# Fitting a nanobody to a helix and a strand

A phenylalanine sits on a helix of our target, the bacterial UPF0102 protein A2278_06070, with both oily and charged neighbours and a strand close by. What should a nanobody offer such a surface?

The target's sequence: MPDTRGVGGLGEKIASDFLKKSGYRVIEKNFRSRYGEIDIIALDGQDIVFVEVKLRNNLSFGSGREAVSPAKQLRIIKSAVDYIKKKSLEGRNVRFDVIEVCGRRDTVEHIKSAFGSSRLYTL

The starting nanobody, 124 residues long: EVQLVESGGGLVQPGGSLRLSCAASGRTEDILFMGWYRQAPGKGRELVAGIAWDDDFTGYADSVKGRFTISRDNAKNTLYLQMNSLRPEDTAVYYCAFLLLVRPPGGNIAKLYWGQGTLVTVSS

Co-folded model of the target and the binder:
């Protein structure tokens, strides 16, 4: 049965579909850990990509500008470590991306390597 | 490029119904999302209802939930908005919009393309 949700669910769906059509394989959505949530987890070839979706003005026009706060970045990074351990994916390259939906100029923008540390779990 | 043509707007009394159509032609590959937006005089353009291309995932503005239904006919490349129980505050120019993936050399983006709009007036 098709599911109907508010505008926020559309934003995450759009971001997921954008990644799929860009050659990514989306492997998990809305992963929850004791530290927080990760909106989308995807594969870019061998790399594991953790994606934060920023939805601007309920898909309406508006200027968006805000980076993911340092506190939220840390929660996402900690949640990613939990995911990697849970799925036994240690040793893979990891990336933290942001997708802005309906931000500037009526676009969806994918900001690769928006934050994080390449040494998160190789230490 | 994609061309979008809306139709079905008009004058209707409160409580009435209208069905908007949006016919898409040209390049319709790589559609991610289709939606109906509206703009009342002096206001910004707002999303009313949207539907994802790959499945029936839909979303509605709170102001229209239960009254409006978005749907599509992929064989005709047509997007619809069934508007029931219309109210004076629904008066606006309604625009359809398609979000398409664009593949420039610097990496993929998605862009929103607009129709010309169709006026809906709800008044006694």
């Amino acid at each position: 049965m098709p599911d109907t949700r508010g505008v926020g669910g559309l934003g995450e769906k759009i971001a997921s579909d954008f990644l799929k059509k860009s050659g990514y394989r989306v492997i998990e959505k809305n992963f929850r850990s004791r530290y927080g949530e990760i909106d989308i987890i995807a594969l870019d070839g061998q790399d594991i990509v953790f994606v934060e979706v920023k939805l601007r003005n309920n898909l309406s026009f508006g200027s968006g500008r805000e980076a993911v706060s340092p506190a939220k970045q840390l929660r996402i990074i900690k949640s990613a470590v939990d995911y990697i351990k849970k799925k036994s994916l240690e040793g893979r390259n990891v990336r933290f991306d942001v997708i802005e939906v309906c931000g500037r100029r009526d676009t969806v923008e994918h900001i690769k390597s928006a934050f994080g540390s390449s040494r998160l779990y190789t230490l | 490029e994609v061309q979008l043509v809306e139709s079905g707007g008009g004058l209707v009394q409160p409580g009435g119904s209208l069905r908007l159509s949006c016919a898409a032609s040209g390049r319709t590959e790589d559609i991610l999302f289709m939606g109906w937006y509206r703009q009342a005089p002096g206001k910004g353009r707002e999303l009313v209802a949207g539907i994802a291309w790959d499945d029936d995932f839909t979303g509605y503005a709170d102001s229209v939930k239960g009254r409006f239904t978005i749907s599509r006919d992929n064989a005709k490349n047509t997007l619809y908005l069934q508007m029931n129980s219309l109210r004076p505050e629904d008066t606006a120019v309604y625009y359809c919009a398609f979000l398409l993936l664009v593949r420039p050399p610097g990496g993929n983006i998605a862009k929103l393309y607009w129709g010309q709009g169709t006026l809906v007036t709800v008044s006694s």

All the structures and binding effects here are computed, and none is measured. Numbering runs sequentially along each chain rather than by an antibody scheme. Every design mutates the parent, meaning the best binder so far, and is compared with it.

## CDR1 and CDR2 along the helix

We need a binder at least as good as the parent. Does D54→S/F57→K clear that bar? Yes, it is predicted to surpass it.

In CDR2, D54 lies near the target's like-charged D17, whereas serine hydrogen-bonds to both D17 and K13. Lysine at 57 keeps the phenylalanine's contacts with target G9, L10 and K13 and adds a hydrogen bond to the backbone of G8. Either mutation could be responsible, and both pass into the new parent.

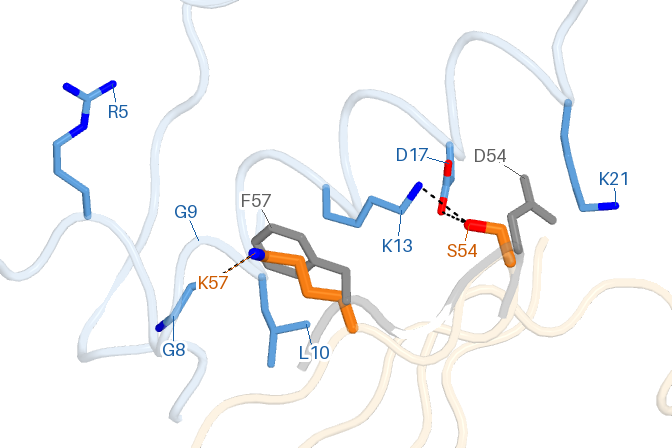
D54→S/F57→K near target G8, K13 and D17, with old side chains gray, new ones orange and target residues blue. Here and below, any dashes link polar atoms that lie close in one sampled model; a bond that most other predictions lack is treated as absent in the text.

True or false: E29→R/L32→W would outperform the parent. False, it is predicted to do far worse.

In the parent's CDR1, E29 only grazes target K21, while L32 rests against D17, F18 and K21. The mutant cannot be placed reliably on the target, so we have no new contacts to read. Tryptophan may be too bulky here, but the charge reversal could also matter.

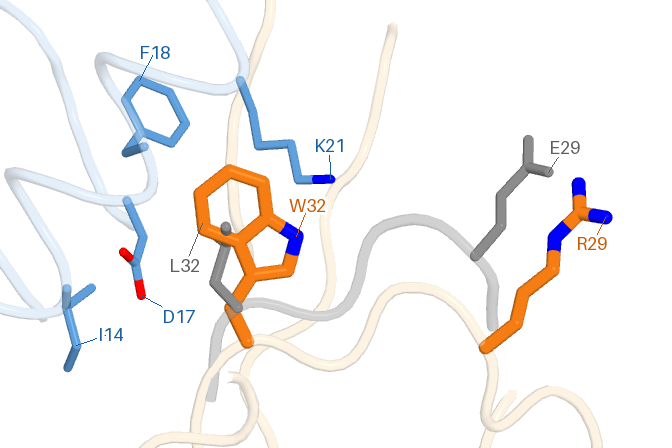
E29→R/L32→W with target I14, D17, F18 and K21.

Does L32→Y alone compromise recognition? Yes, predicted binding is weaker.

Tyrosine meets the same three target residues, but the binder shifts, its L101 leaving target F18 and its N108 losing a hydrogen bond to target S22. Accommodating the larger ring seems to cost contacts in CDR3, and leucine stays.

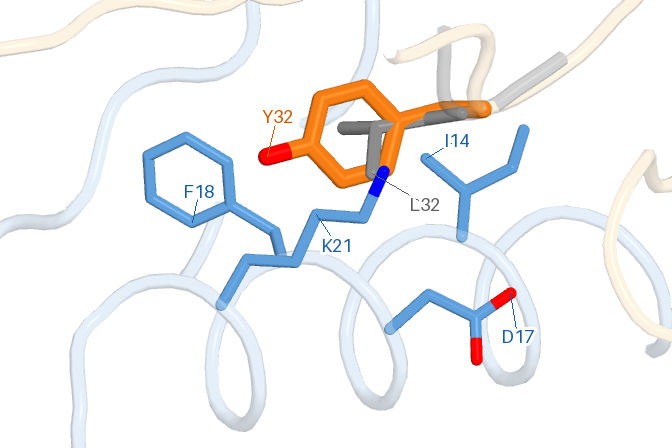
L32→Y beside target D17, F18 and K21.

## CDR3 beside the strand

Good or bad for binding: A110→Y? Neither, as the prediction is about level with the parent.

Both side chains touch target F18 and V108, and the backbone hydrogen bond to V108 survives. The binder repositions, gaining CDR1 contacts with target L10 and I14 while losing others, including that of its L101 with F18. These trades may cancel, and we keep alanine.

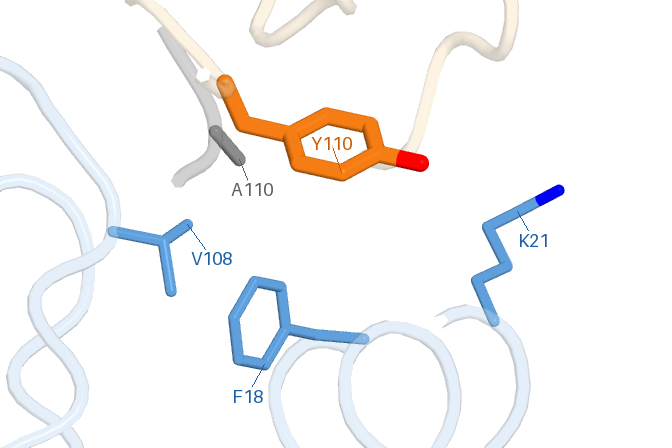
A110→Y with target F18, K21 and V108.

Is L112→K at least as good as the parent? No, it is predicted to fall far short.

Leucine lies against target F61 and D106 and pairs its backbone with that of D106. Lysine gains a salt bridge to D106, but the pairing and the F61 contact disappear, and binder L99 leaves target V108. Opposite charges apparently cannot make up for a disrupted fit along the strand.

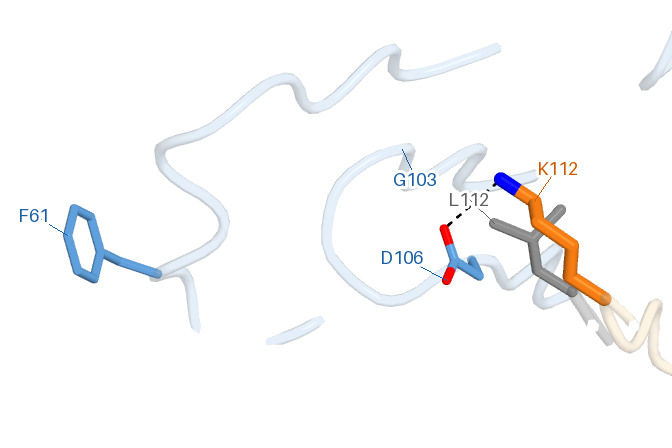
L112→K with target F61, G103 and D106.

## Around the target's L10 and K13

True or false: D55→F/G59→L would bind better than the parent. False, it is expected to underperform.

In CDR2, D55 forms a salt bridge with target K13, while phenylalanine finds no lasting partner. Leucine at 59 settles against target V7 and L10, which glycine hardly reaches, and the binder shifts. The lost bridge is a plausible cause, though this pair cannot isolate it.

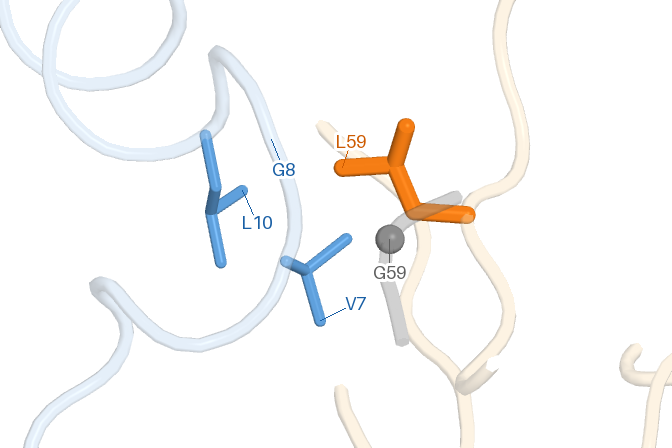
G59→L with target V7, G8 and L10.

Does A52→F compromise recognition? No, predicted recognition improves, and this design becomes the parent.

Alanine at this CDR2 position touches only target K13, whereas phenylalanine spans L10, K13 and I14. The binder moves and gives up some contacts, including that of its F33 with I14. Covering more of the helix's nonpolar surface from position 52 probably outweighs those losses.

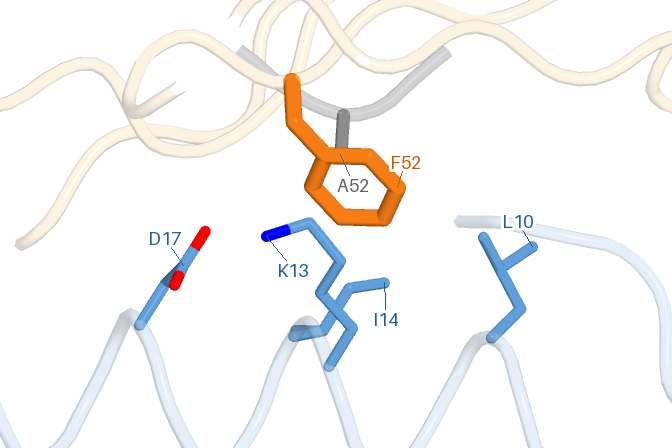
A52→F with target L10, K13, I14 and D17.

Good or bad for binding: L32→R/F33→I? Bad, by a wide predicted margin.

The parent's L32 sits against target D17, F18 and K21, and its F33 now just brushes L10. No dependable arrangement emerges for the mutant. Arginine might be unwelcome beside the positive K21, but we cannot separate that from losing the ring at 33.

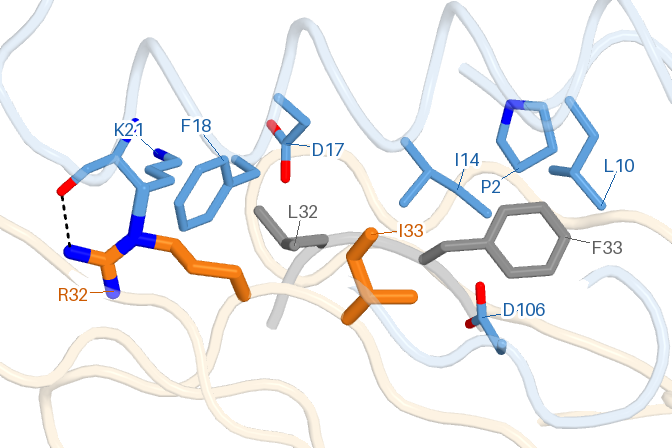
L32→R/F33→I with target L10, D17, F18 and K21.

We still want nothing weaker than the parent. Does F52→I qualify? Yes, it roughly matches it in predicted binding.

Isoleucine covers the same target trio of L10, K13 and I14. As the binder shifts, its F33 regains I14 and its D30 forms a salt bridge with target K21. This suggests that hydrophobic bulk matters more at 52 than aromaticity. With no clear gain, phenylalanine stays.

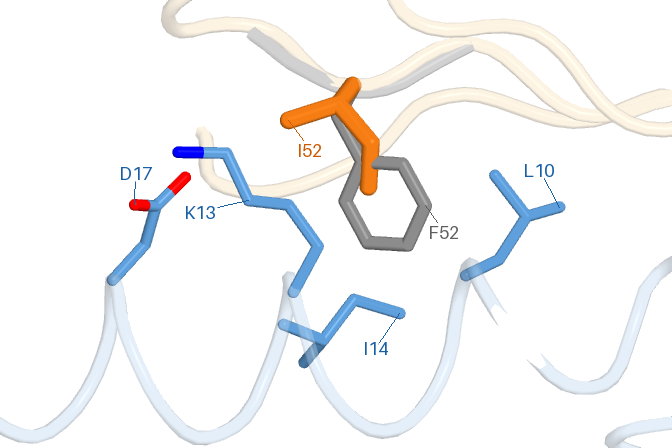
F52→I near target L10, K13 and I14, with the old binder superimposed on the new pose.

True or false: D55→W would beat the parent. False, its computed binding is far poorer.

The salt bridge to target K13 goes, and tryptophan makes no stable contact in return. Elsewhere, binder W53 reaches target K21 and binder N108 leaves F18. A large side chain seems to offer little without a surface to lie on.

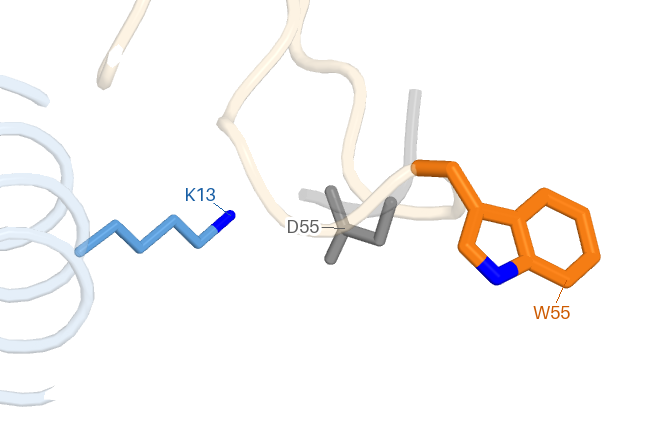
D55→W beside target K13.

Does the small, polar D55→S compromise recognition? Yes, and severely, according to the prediction.

Serine scarcely reaches target K13, and binder S54 loses its hydrogen bond to target D17. Since small and large replacements both suffer, the likely missing ingredient is aspartate's negative charge.

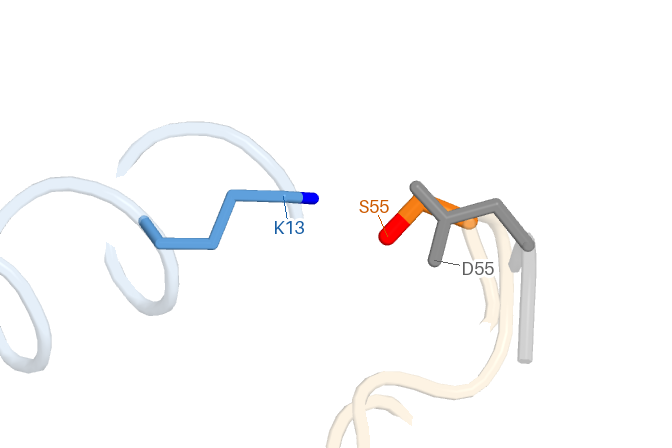
D55→S beside target K13.

## CDR3 and its neighbouring loops

Good or bad for binding: N108→H/L112→H? Bad, as modelled binding weakens.

Histidine at 108 preserves asparagine's contact with target F18 and its hydrogen bond to S22. Histidine at 112 hydrogen-bonds to target D106, but leucine's backbone-to-backbone pairing is gone. That echoes L112→K, although either histidine could carry the cost.

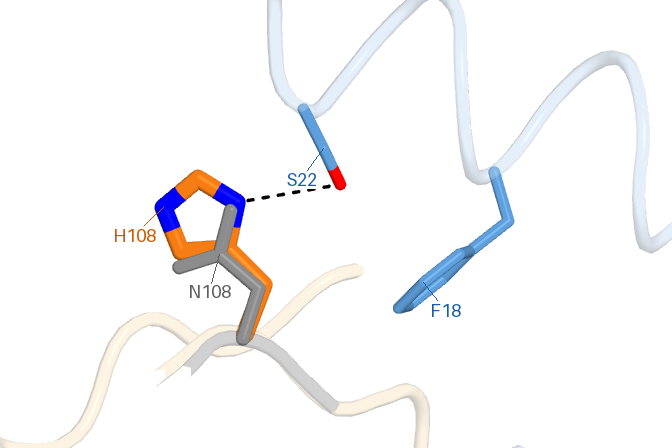
N108→H with target F18 and S22.

Does L101→N/I109→Y reach the parent's standard? No, it is predicted to fall short.

L101 lies against target F18 and K21, and asparagine keeps only F18. Position 109 stays at the fringe, near target F18 and V108, with either side chain. Losing leucine's nonpolar contact looks the likelier explanation, but neither mutation is tested alone.

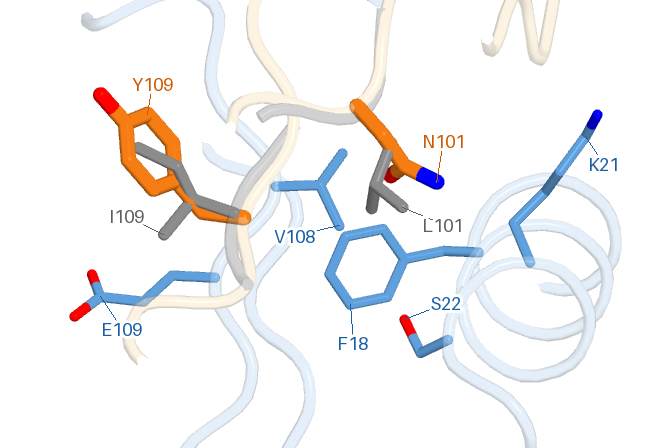
L101→N/I109→Y with target F18, K21, V108 and E109.

True or false: I31→T/K111→I would outperform the parent. False, the two are predicted to be about tied.

Before and after, position 31 in CDR1 only skims target K21, and position 111 in CDR3 only skims D106. Such marginal side chains presumably have little to gain or lose, and the parent stands.

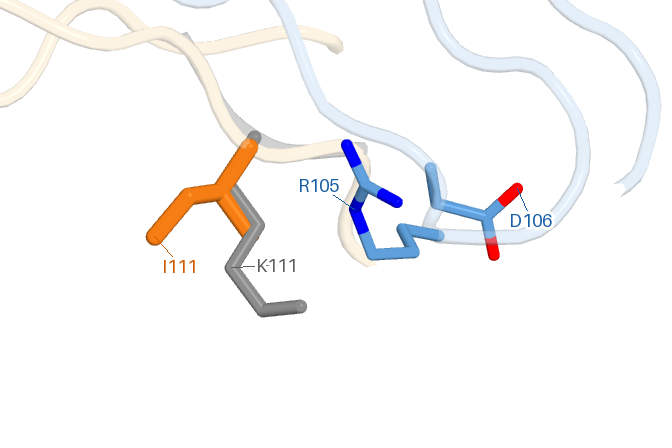
K111→I with target R105 and D106.

Does I31→H/A110→N compromise recognition? Yes, predicted recognition drops sharply.

I31 is peripheral, whereas A110 nestles against target F18 and V108 and pairs with the latter's backbone. The mutant has no trustworthy placement, so contacts cannot settle the cause. Because tyrosine is tolerated at 110, size alone is unconvincing. A polar amide may suit this oily spot poorly, or the histidine may interfere.

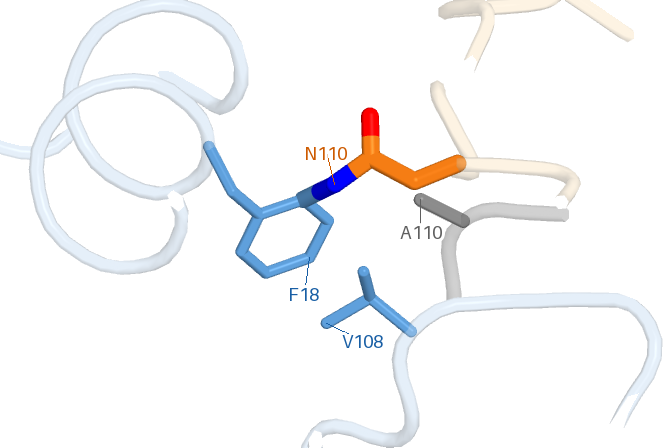
A110→N with target F18 and V108.

Good or bad for binding: S54→D/I109→Y? Good, with stronger predicted binding, and both mutations are kept.

Restoring aspartate in CDR2 trades serine's hydrogen bonds to target K13 and D17 for a salt bridge with K13, despite the like charge of D17 nearby. Tyrosine at 109, like isoleucine, makes only glancing contact with target F18 and V108. The bridge is the more visible explanation, though it is not isolated. Notice that this also cautions us against crediting serine for the first design's gain.

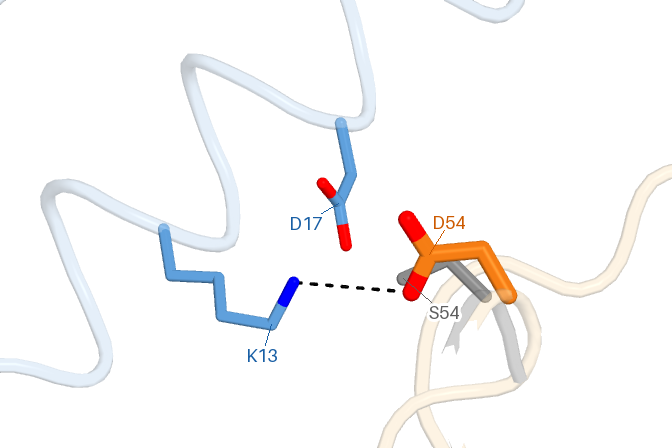
S54→D with target K13 and D17.

## The whole interface

That design is the best overall. It differs from the start by A52→F/F57→K/I109→Y and is predicted to bind far better, with a confidently modelled interface.

Its sequence: EVQLVESGGGLVQPGGSLRLSCAASGRTEDILFMGWYRQAPGKGRELVAGIFWDDDKTGYADSVKGRFTISRDNAKNTLYLQMNSLRPEDTAVYYCAFLLLVRPPGGNYAKLYWGQGTLVTVSS

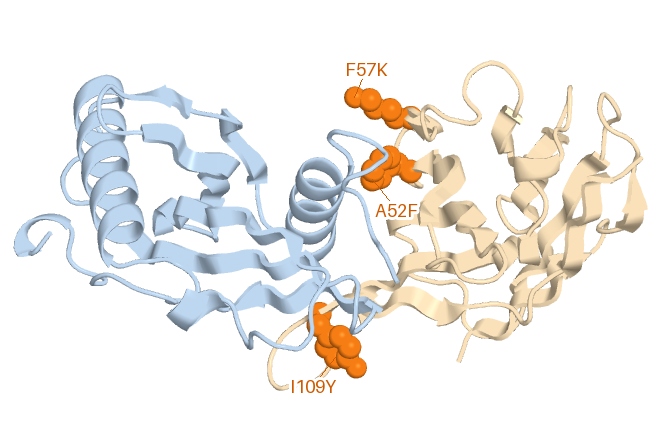
The final complex, with the target pale blue, the binder pale orange and side chains that differ from the start as orange spheres.

So what does this target want? Along the helix, the predictions favor a substantial hydrophobic side chain at binder position 52, either phenylalanine or isoleucine, covering target L10, K13 and I14. They also favor negative charge facing K13, clearly at 55 and more tentatively at 54.

Around target F18, the favored binder keeps leucines at 32 and 101, with asparagine at 108 hydrogen-bonding to target S22. Along the strand, it pairs the backbones of its residues 110 and 112 with target V108 and D106, using alanine or tyrosine at 110 and leucine at 112.

The predictions argue against removing the charge at 55, putting tyrosine at 32, or giving up backbone pairing for a salt bridge at 112. Tryptophan or arginine at 32, asparagine at 101 or 110, and histidine at 108 or 112 are also suspect, though each appears only alongside another mutation.